# Designing a minibinder against a ferredoxin subunit

The target is the ferredoxin subunit of a nitrite reductase or a ring-hydroxylating dioxygenase.

Target sequence: MSAGQLRLCHRDDIPEGAARGFLPLPDAPRNVIVVNRGGQLHAYMDSCPHYRGGTPMAWRKDAYLDAEGAHIACHAHGALFDIETGACVSGPCLGRKLTRVPLSEAPDGSISVPAQVAGRAARES

Starting binder: QSLLELVERLIRENGLIDKFLEQPKPDYKSPEFQLVYNAFKKRYSFDRIIHSIFVVLYRVQNAQ

The two are predicted to dock like this:
């Protein structure tokens, strides 16, 4: 593991077709969303770009997908985002993207993120 | 006082956390939602009020 990495979760914490939110540190202002699609993990900041302060996207804990499980959804205003790219594909965020979070996976299945991720959502106010 | 602080206070003083969390999705027609929205709609945009409600619920569900 390179310096400046934070352990986020284990890959088994996110079953196929599921999304989960994880805090990179206990006092971080936002989750990292991790989506398992086809055995591949995709991660984004829990911060919808429709609002400058970055709105958390789930009404209930971990409920980050649309009803069909096909897109990441901002449940505040209904924007849909492509799971693999983070690009808005429907709704008021067209032309915008979620902030992608790089993941590092260890041989034991531990998932880590760059430490800088813990500070990025601190722009709300 | 920031809007977020005012929204959080109103939600907590009226016991709305549990009522919001009983909704599987946001129900913008619910009495609890309308109570918060009507309190601030003359000064603040819909998007800003909704943002504040989502942040409050996020903090409750992800604190600790």
């Amino acid at each position: 593991m390179s310096a400046g990495q934070l352990r986020l979760c284990h890959r088994d914490d996110i079953p196929e077709g599921a999304a989960r939110g994880f805090l990179p540190l206990p006092d971080a202002p936002r989750n990292v969303i991790v989506v398992n699609r086809g055995g591949q993990l995709h991660a984004y900041m829990d911060s919808c770009p429709h609002y400058r302060g970055g709105t958390p996207m789930a009404w209930r804990k971990d409920a980050y997908l649309d009803a069909e499980g096909a897109h990441i959804a901002c449940h505040a205003h209904g924007a849909l985002f492509d799971i693999e790219t983070g690009a808005c594909v429907s709704g008021p965020c067209l032309g915008r993207k979620l902030t992608r979070v790089p993941l590092s996976e260890a041989p034991d299945g531990s998932i880590s993120v760059p430490a800088q991720v813990a500070g990025r959502a601190a722009r709300e106010s | 006082q920031s809007l977020l602080e005012l929204v959080e206070r109103l939600i907590r003083e009226n016991g709305l956390i549990d009522k919001f969390l009983e909704q599987p999705k946001p129900d913008y027609k619910s009495p609890e939602f309308q109570l918060v929205y009507n309190a601030f709609k003359k000064r603040y945009s819909f998007d800003r009020i909704i943002h504040s409600i989502f942040v409050v619920l996020y903090r409750v569900q992800n604190a600790q």

Every structure and every effect on binding described here is computed rather than measured.

## L57A

Q: Binder L57, in helix 4, rests against target W59. Does L57A compromise recognition of the target?

A: Yes, predicted recognition suffers badly. Alanine still touches target W59, but binder F20 loses its backbone hydrogen bond there, and binder N62 its bond to target K61. Leucine's bulk probably braces this region. The starting binder remains the incumbent, the best design so far.

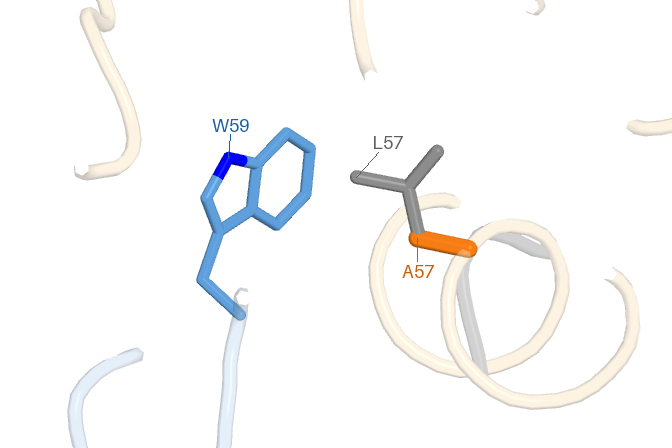
L57A beside target W59, with the old side chain gray, the new one orange and the target blue. The close-ups each come from a single predicted structure, whose polar contacts are dashed; the text follows the consensus of the predictions, so the two can differ.

## L21D, Y58I and R59N

Q: Binder L21 makes a backbone hydrogen bond to target R60, binder Y58 contacts target P29, R30, N31 and P56, and binder R59 grazes target E124. Does the L21D/Y58I/R59N variant retain, exceed or fall short of the incumbent's binding?

A: It is predicted to fall far short, with no reliable placement on the target. Losing the tyrosine's broad contact may matter, but the mutations cannot be separated.

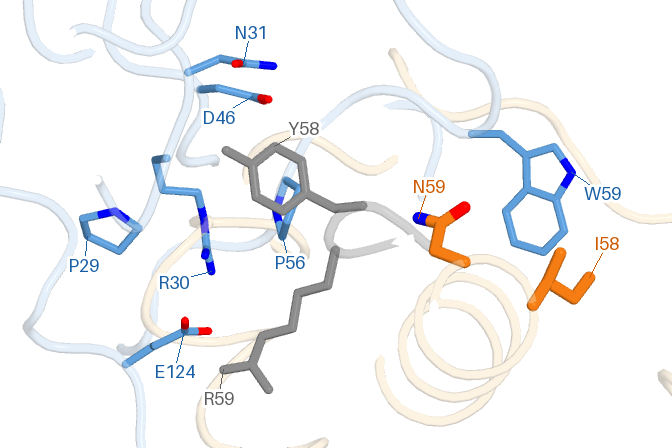
Y58I and R59N, laid onto the earlier pose, near target P29, R30, N31, P56 and E124.

## K25T, H51L and Q61L

Q: Binder K25 skims target W59, binder H51 hydrogen-bonds to target T55, and binder Q61 bonds to the target backbone at W59 and K61. What affinity change is expected for K25T/H51L/Q61L?

A: A large predicted decrease, and no convincing complex. Leucine side chains cannot make those hydrogen bonds, which may contribute.

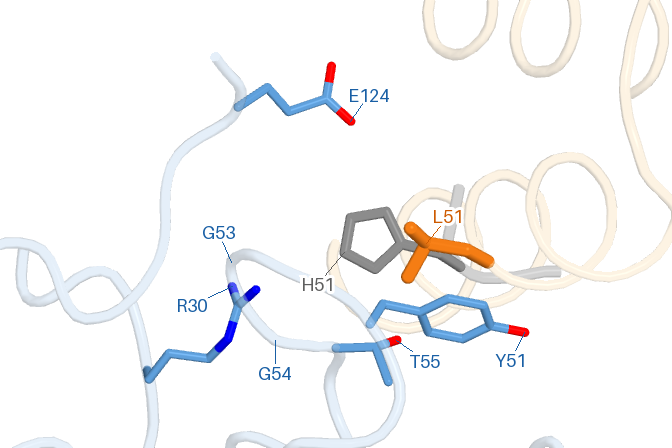
H51L near target Y51, G53, G54 and T55.

## L57Y

Q: L57Y puts an aromatic ring where the binder's leucine meets target W59. How would you characterise its effect on binding?

A: Strongly unfavourable: modelled binding suffers and the pose becomes uncertain. Since alanine also fares poorly, the position seems to need something close to leucine's size and shape.

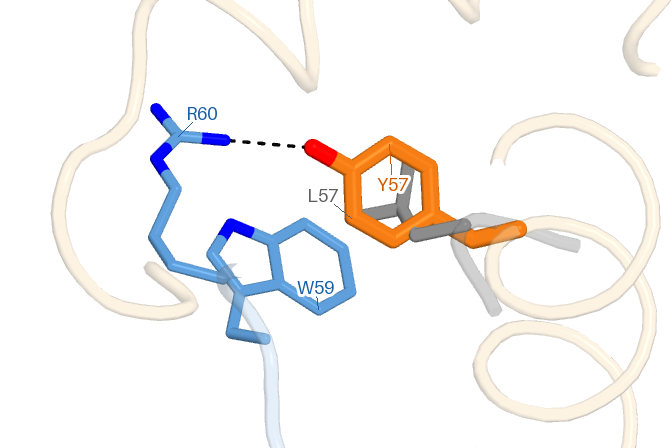
L57Y beside target W59 and R60.

## P24E

Q: Binder P24, in a loop, only brushes target W59 and R60. Does the P24E variant bind less well than the incumbent?

A: No, it is predicted to bind better and becomes the incumbent. Glutamate's contacts are just as faint, though binder Q23 now leans on target W59. Longer-range attraction to target R60 or a more flexible loop could explain the gain.

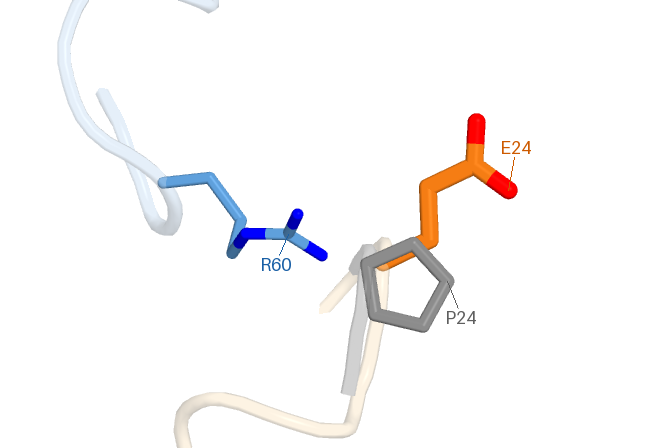
P24E near target R60.

## E24K

Q: Binder E24 lies at the fringe of target W59 and R60. Suppose E24K is introduced: what happens to binding?

A: It is expected to weaken, so E24 stays. Lysine also makes little contact, and binder Q61 stops packing against target K61. Repulsion from target R60 would fit the opposite effects of glutamate and lysine.

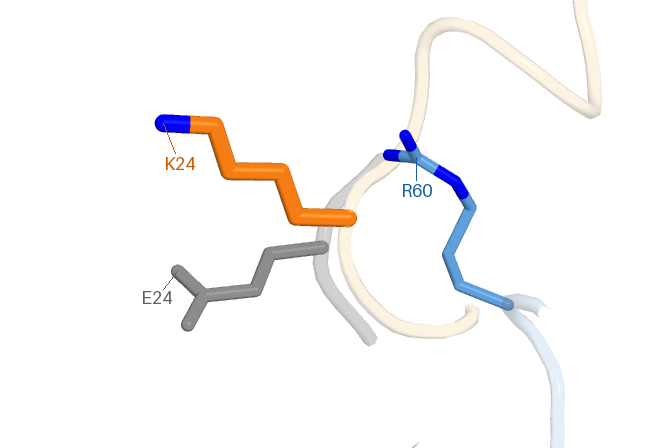
E24K near target R60.

## D47A, F54S and Y58R

Q: Binder D47 hydrogen-bonds to target H77, binder F54 nestles among target T55, P56, A58, W59, H75 and A76, and binder Y58 bonds to target N31's backbone. Does D47A/F54S/Y58R compromise recognition?

A: Yes, predicted recognition drops steeply. The binder shifts: its A47 meets target G53, its S54 hydrogen-bonds to target N31, and its R58 forms a salt bridge with target D62. These contacts apparently cannot replace the ring's packing and the lost backbone bonds to target W59 and A76.

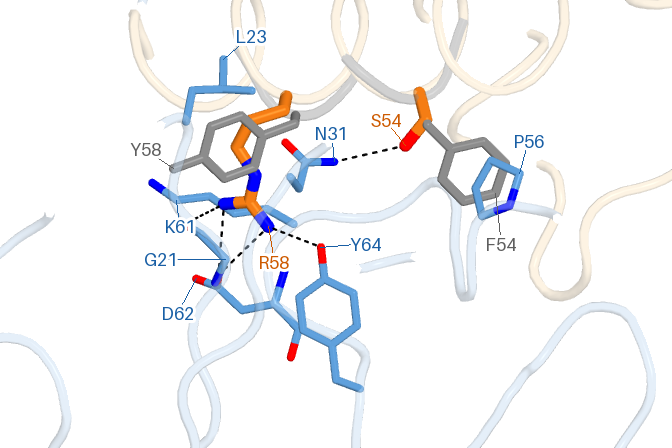
Y58R and F54S near target N31, P56, D62 and Y64, with the old binder laid onto the new pose.

## F46V, Y58L and N62I

Q: Binder F46 has no persistent contact, binder Y58 lies across target R30, N31 and P56, and binder N62 hydrogen-bonds to target N31 and K61. Does F46V/Y58L/N62I retain, exceed or fall short of the incumbent's binding?

A: Computed binding falls far short, without a dependable pose. One plausible cause is that both side chains bonding to target N31 become purely hydrophobic.

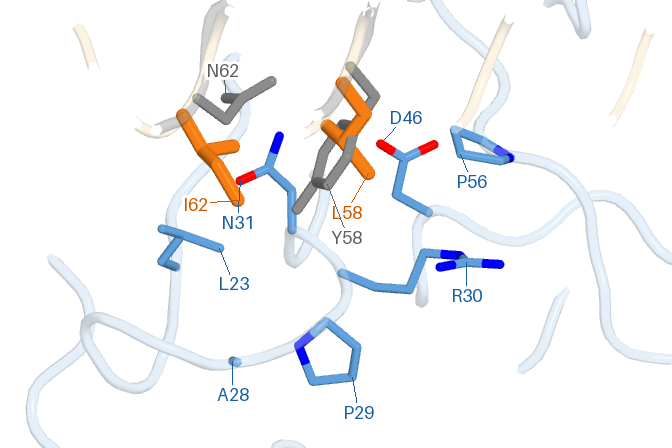
Y58L and N62I near target R30, N31 and P56.

## F54M

Q: Binder F54 fills the space between the target loops carrying W59 and H75. What is the expected affinity change for F54M?

A: A predicted increase, making this the incumbent. Methionine keeps all the ring's partners and adds target M57, perhaps because a flexible chain fits more closely. Binder Q23 lets go of target W59, while binder E22, E24 and K25 engage target R60, A63 and H75, respectively.

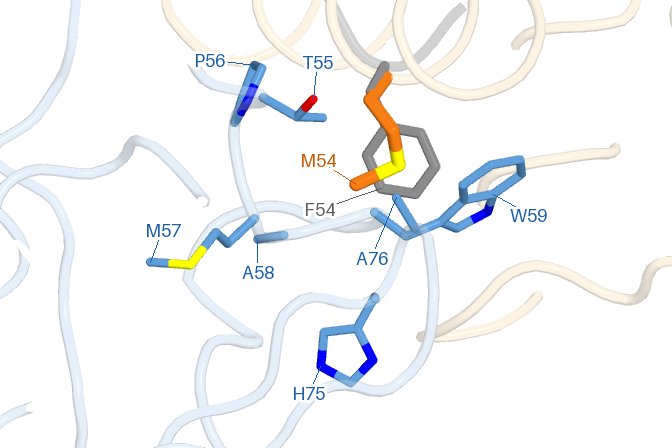
F54M among target T55, P56, M57, A58, W59, H75 and A76.

## P26A, F46D and L57G

Q: Binder P26 sits against target W59 and H75, binder F46 now touches target H77, and binder L57 meets target W59. How would you characterise P26A/F46D/L57G?

A: Very unfavourable for predicted binding. Binder A26 and G57 hardly reach the target, and D46 has no lasting contact. Thinner packing around target W59 probably contributes, as with L57A.

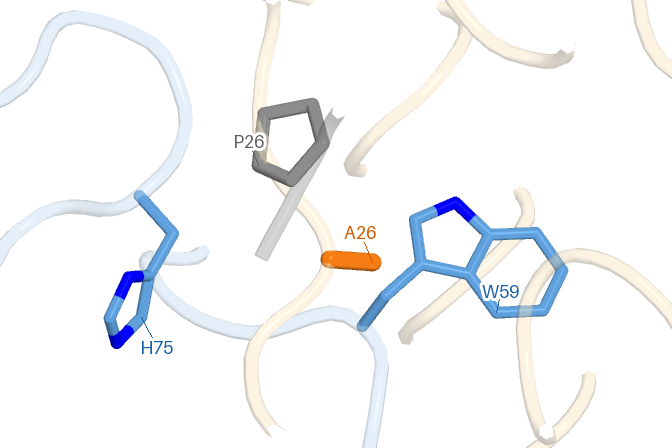
P26A beside target W59 and H75.

## E32D, R48Q and V55E

Q: Binder E32 has no regular target partner, binder R48 leans on target Y51, and binder V55 on target P56. Does E32D/R48Q/V55E bind less well than the incumbent?

A: No, modelled binding improves, and all three mutations are carried forward. Binder D32 remains unengaged, binder Q48 and now D47 touch target Y51, and binder E55 forms a salt bridge with target R30. That charge pair is a plausible explanation, although no variant isolates it.

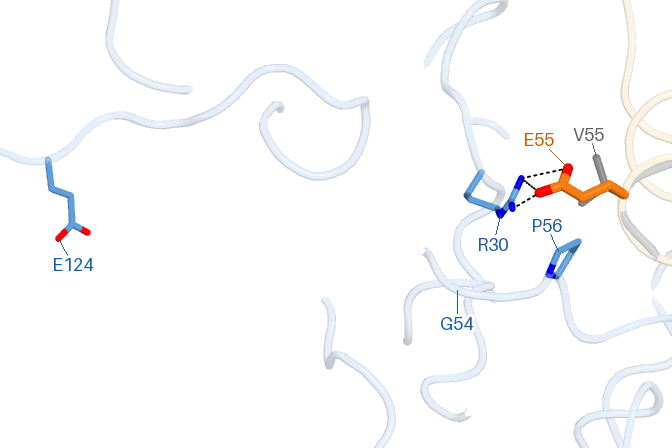
V55E near target R30 and P56.

## P26A, I53E and L57R

Q: Binder P26, I53 and L57 all press against target W59. Suppose P26A, I53E and L57R are introduced: what happens to binding?

A: It is predicted to weaken greatly, and no trustworthy pose emerges. A smaller side chain and two charged ones probably make poor surroundings for tryptophan's largely nonpolar ring.

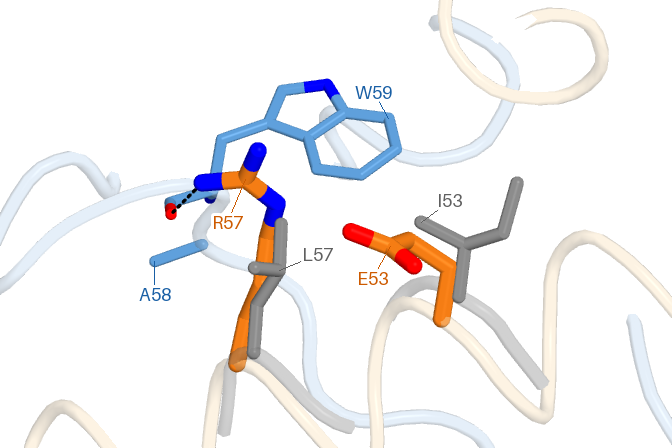
L57R and I53E beside target A58 and W59.

## F33K

Q: Binder F33 reaches target W59 from helix 3. Does F33K compromise recognition?

A: Yes, computed recognition is severely compromised. Lysine finds no stable contact, and binder F20, L21 and E22 lose their backbone bonds to target W59 and R60, although binder Y58 gains contacts elsewhere. The phenylalanine may both enclose the tryptophan and help position helix 2.

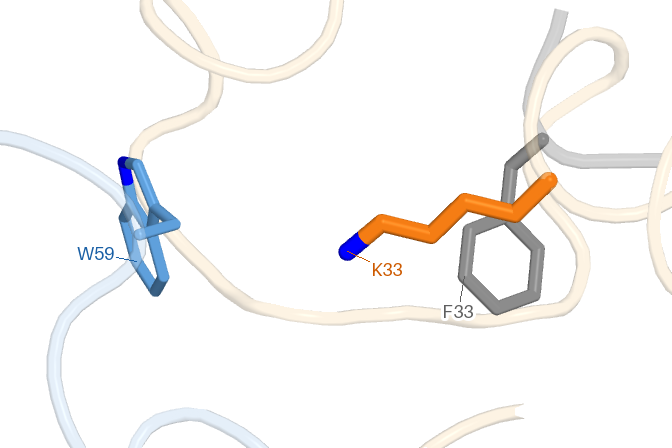
F33K near target W59.

## F20I, E24K and L57G

Q: Binder F20 and L57 flank target W59, while binder E24 touches target A63. Does F20I/E24K/L57G retain, exceed or fall short of the incumbent's binding?

A: It falls far short in the prediction. Binder I20 touches target W59 without the former backbone bond, binder G57 loses contact, and binder K24 brings its positive charge close to target R60. Lost packing and repulsion may both count.

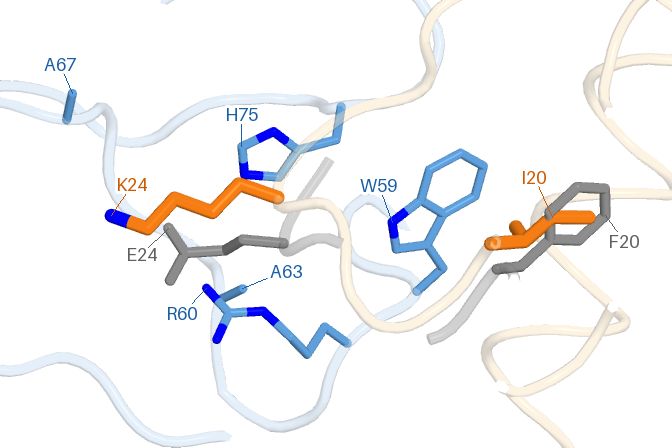
E24K and F20I near target W59, R60 and A63.

## Y28N

Q: Binder Y28 hydrogen-bonds from a loop to the backbone of target A76. What affinity change is expected for Y28N?

A: A large predicted decrease. Asparagine makes no sustained contact, and binder E22, E24 and K25 lose their holds on target R60, A63 and H75. Though polar, it is probably too short to anchor the loop.

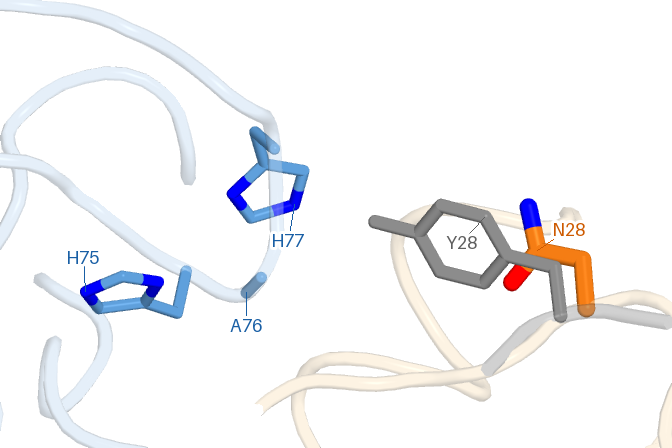
Y28N near target H75, A76 and H77.

## L21V

Q: Binder L21 now both rests on target R60 and makes a backbone hydrogen bond to it. How would you characterise L21V?

A: Neutral: predicted binding is essentially unaltered, and the incumbent keeps leucine. Valine preserves both contacts, while binder E24 gains a salt bridge to target R60 without evident benefit. A backbone bond presumably depends little on which aliphatic side chain is attached.

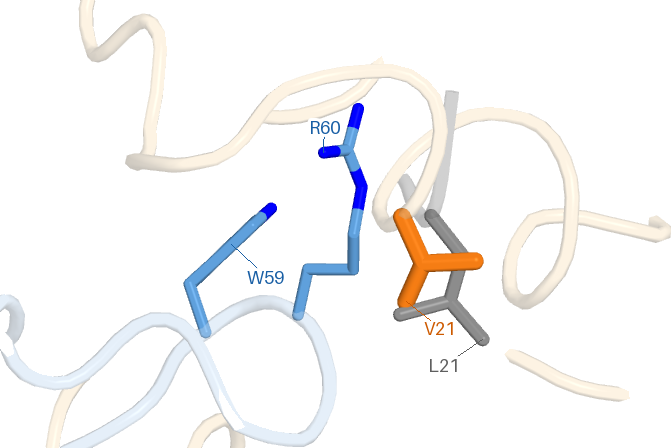
L21V beside target W59 and R60.

## I50F

Q: Binder I50 sits against target A76 and H77. Does the I50F variant bind less well than the incumbent?

A: Yes, it is predicted to bind far less well. The ring contacts target W59 and A76, but binder Y28 loses its bond to target A76 and binder M54 parts from target H75. The extra bulk seems to displace useful neighbours.

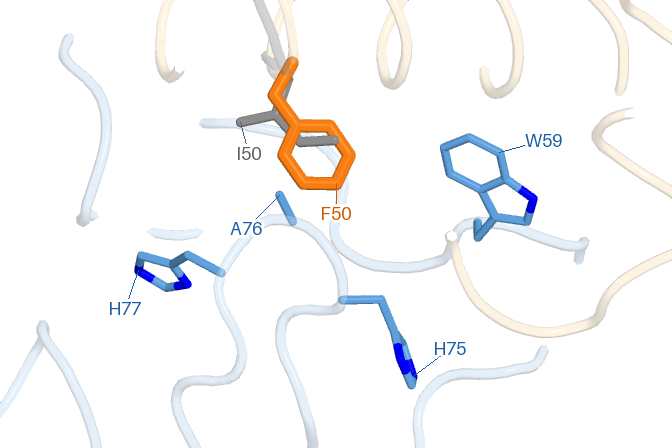
I50F among target W59, H75, A76 and H77.

## E22K, M54F and E55Y

Q: Binder E22 makes a backbone bond to target R60, binder M54 lies between the target's W59 and H75 loops, and binder E55 pairs with target R30. Suppose E22K, M54F and E55Y are introduced: what happens?

A: Binding is expected to weaken. Binder K22 keeps the backbone bond, binder F54 misses target P56, and binder Y55 trades the salt bridge for packing against target R30 and P56. The lost charge pair and the stiffer side chain at 54 could each contribute.

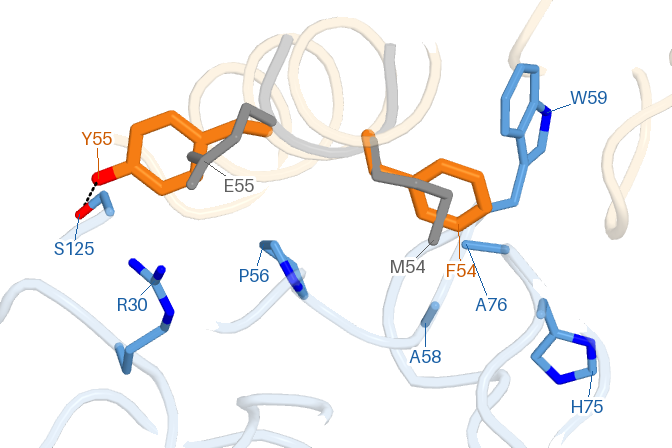
M54F and E55Y near target R30, P56, W59 and H75.

## K25Y

Q: Binder K25 lies along target H75. Does K25Y compromise recognition?

A: No, predicted recognition is about the same, and lysine stays. Tyrosine also touches target H75. Binder Y28 gains a bond to that residue's backbone while binder M54 loses target P56, changes that may offset each other.

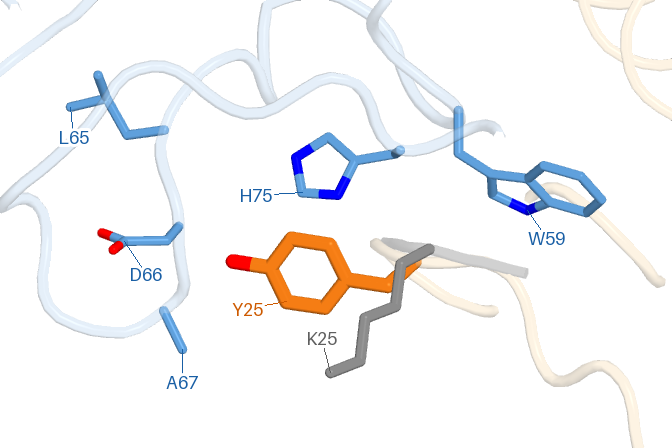
K25Y near target W59 and H75.

## What this target wants

The best design carries P24E, E32D, R48Q, F54M and V55E. It is predicted to bind far better than the starting binder, through a confidently modelled interface.

Final binder: QSLLELVERLIRENGLIDKFLEQEKPDYKSPDFQLVYNAFKKRYSFDQIIHSIMEVLYRVQNAQ

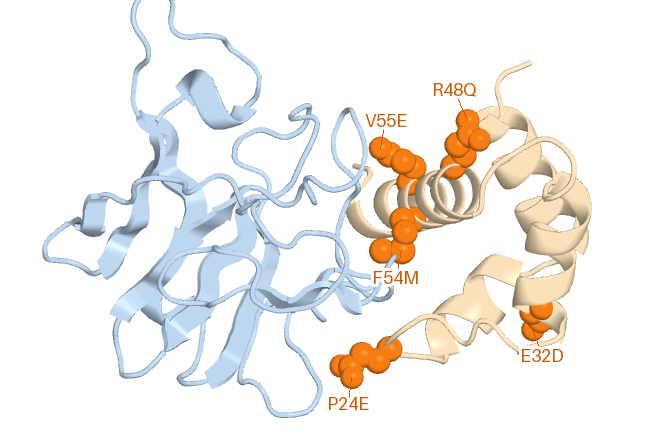
The final complex, with the target pale blue, the binder pale orange and side chains that differ from the start as orange spheres.

The predictions favour a hydrophobic enclosure for target W59, built from binder F20, P26, F33, I53, M54 and L57. Fit matters: in the binder, methionine is preferred to phenylalanine at 54, leucine to alanine or tyrosine at 57, and isoleucine to phenylalanine at nearby 50.

Around this core, they favour polar anchors, most clearly binder Y28 reaching the backbone of target A76. Binder H51, Y58, Q61 and N62 also supply hydrogen bonds, though their importance is inferred only from combined mutations. Glutamates at binder 24 and 55 appear to suit target R60 and R30, while binder 21 tolerates valine and 25 tolerates tyrosine.

The predictions argue against shrinking or charging the side chains around target W59, crowding that enclosure with extra rings, stripping away the polar anchors, or placing a positive charge at binder 24.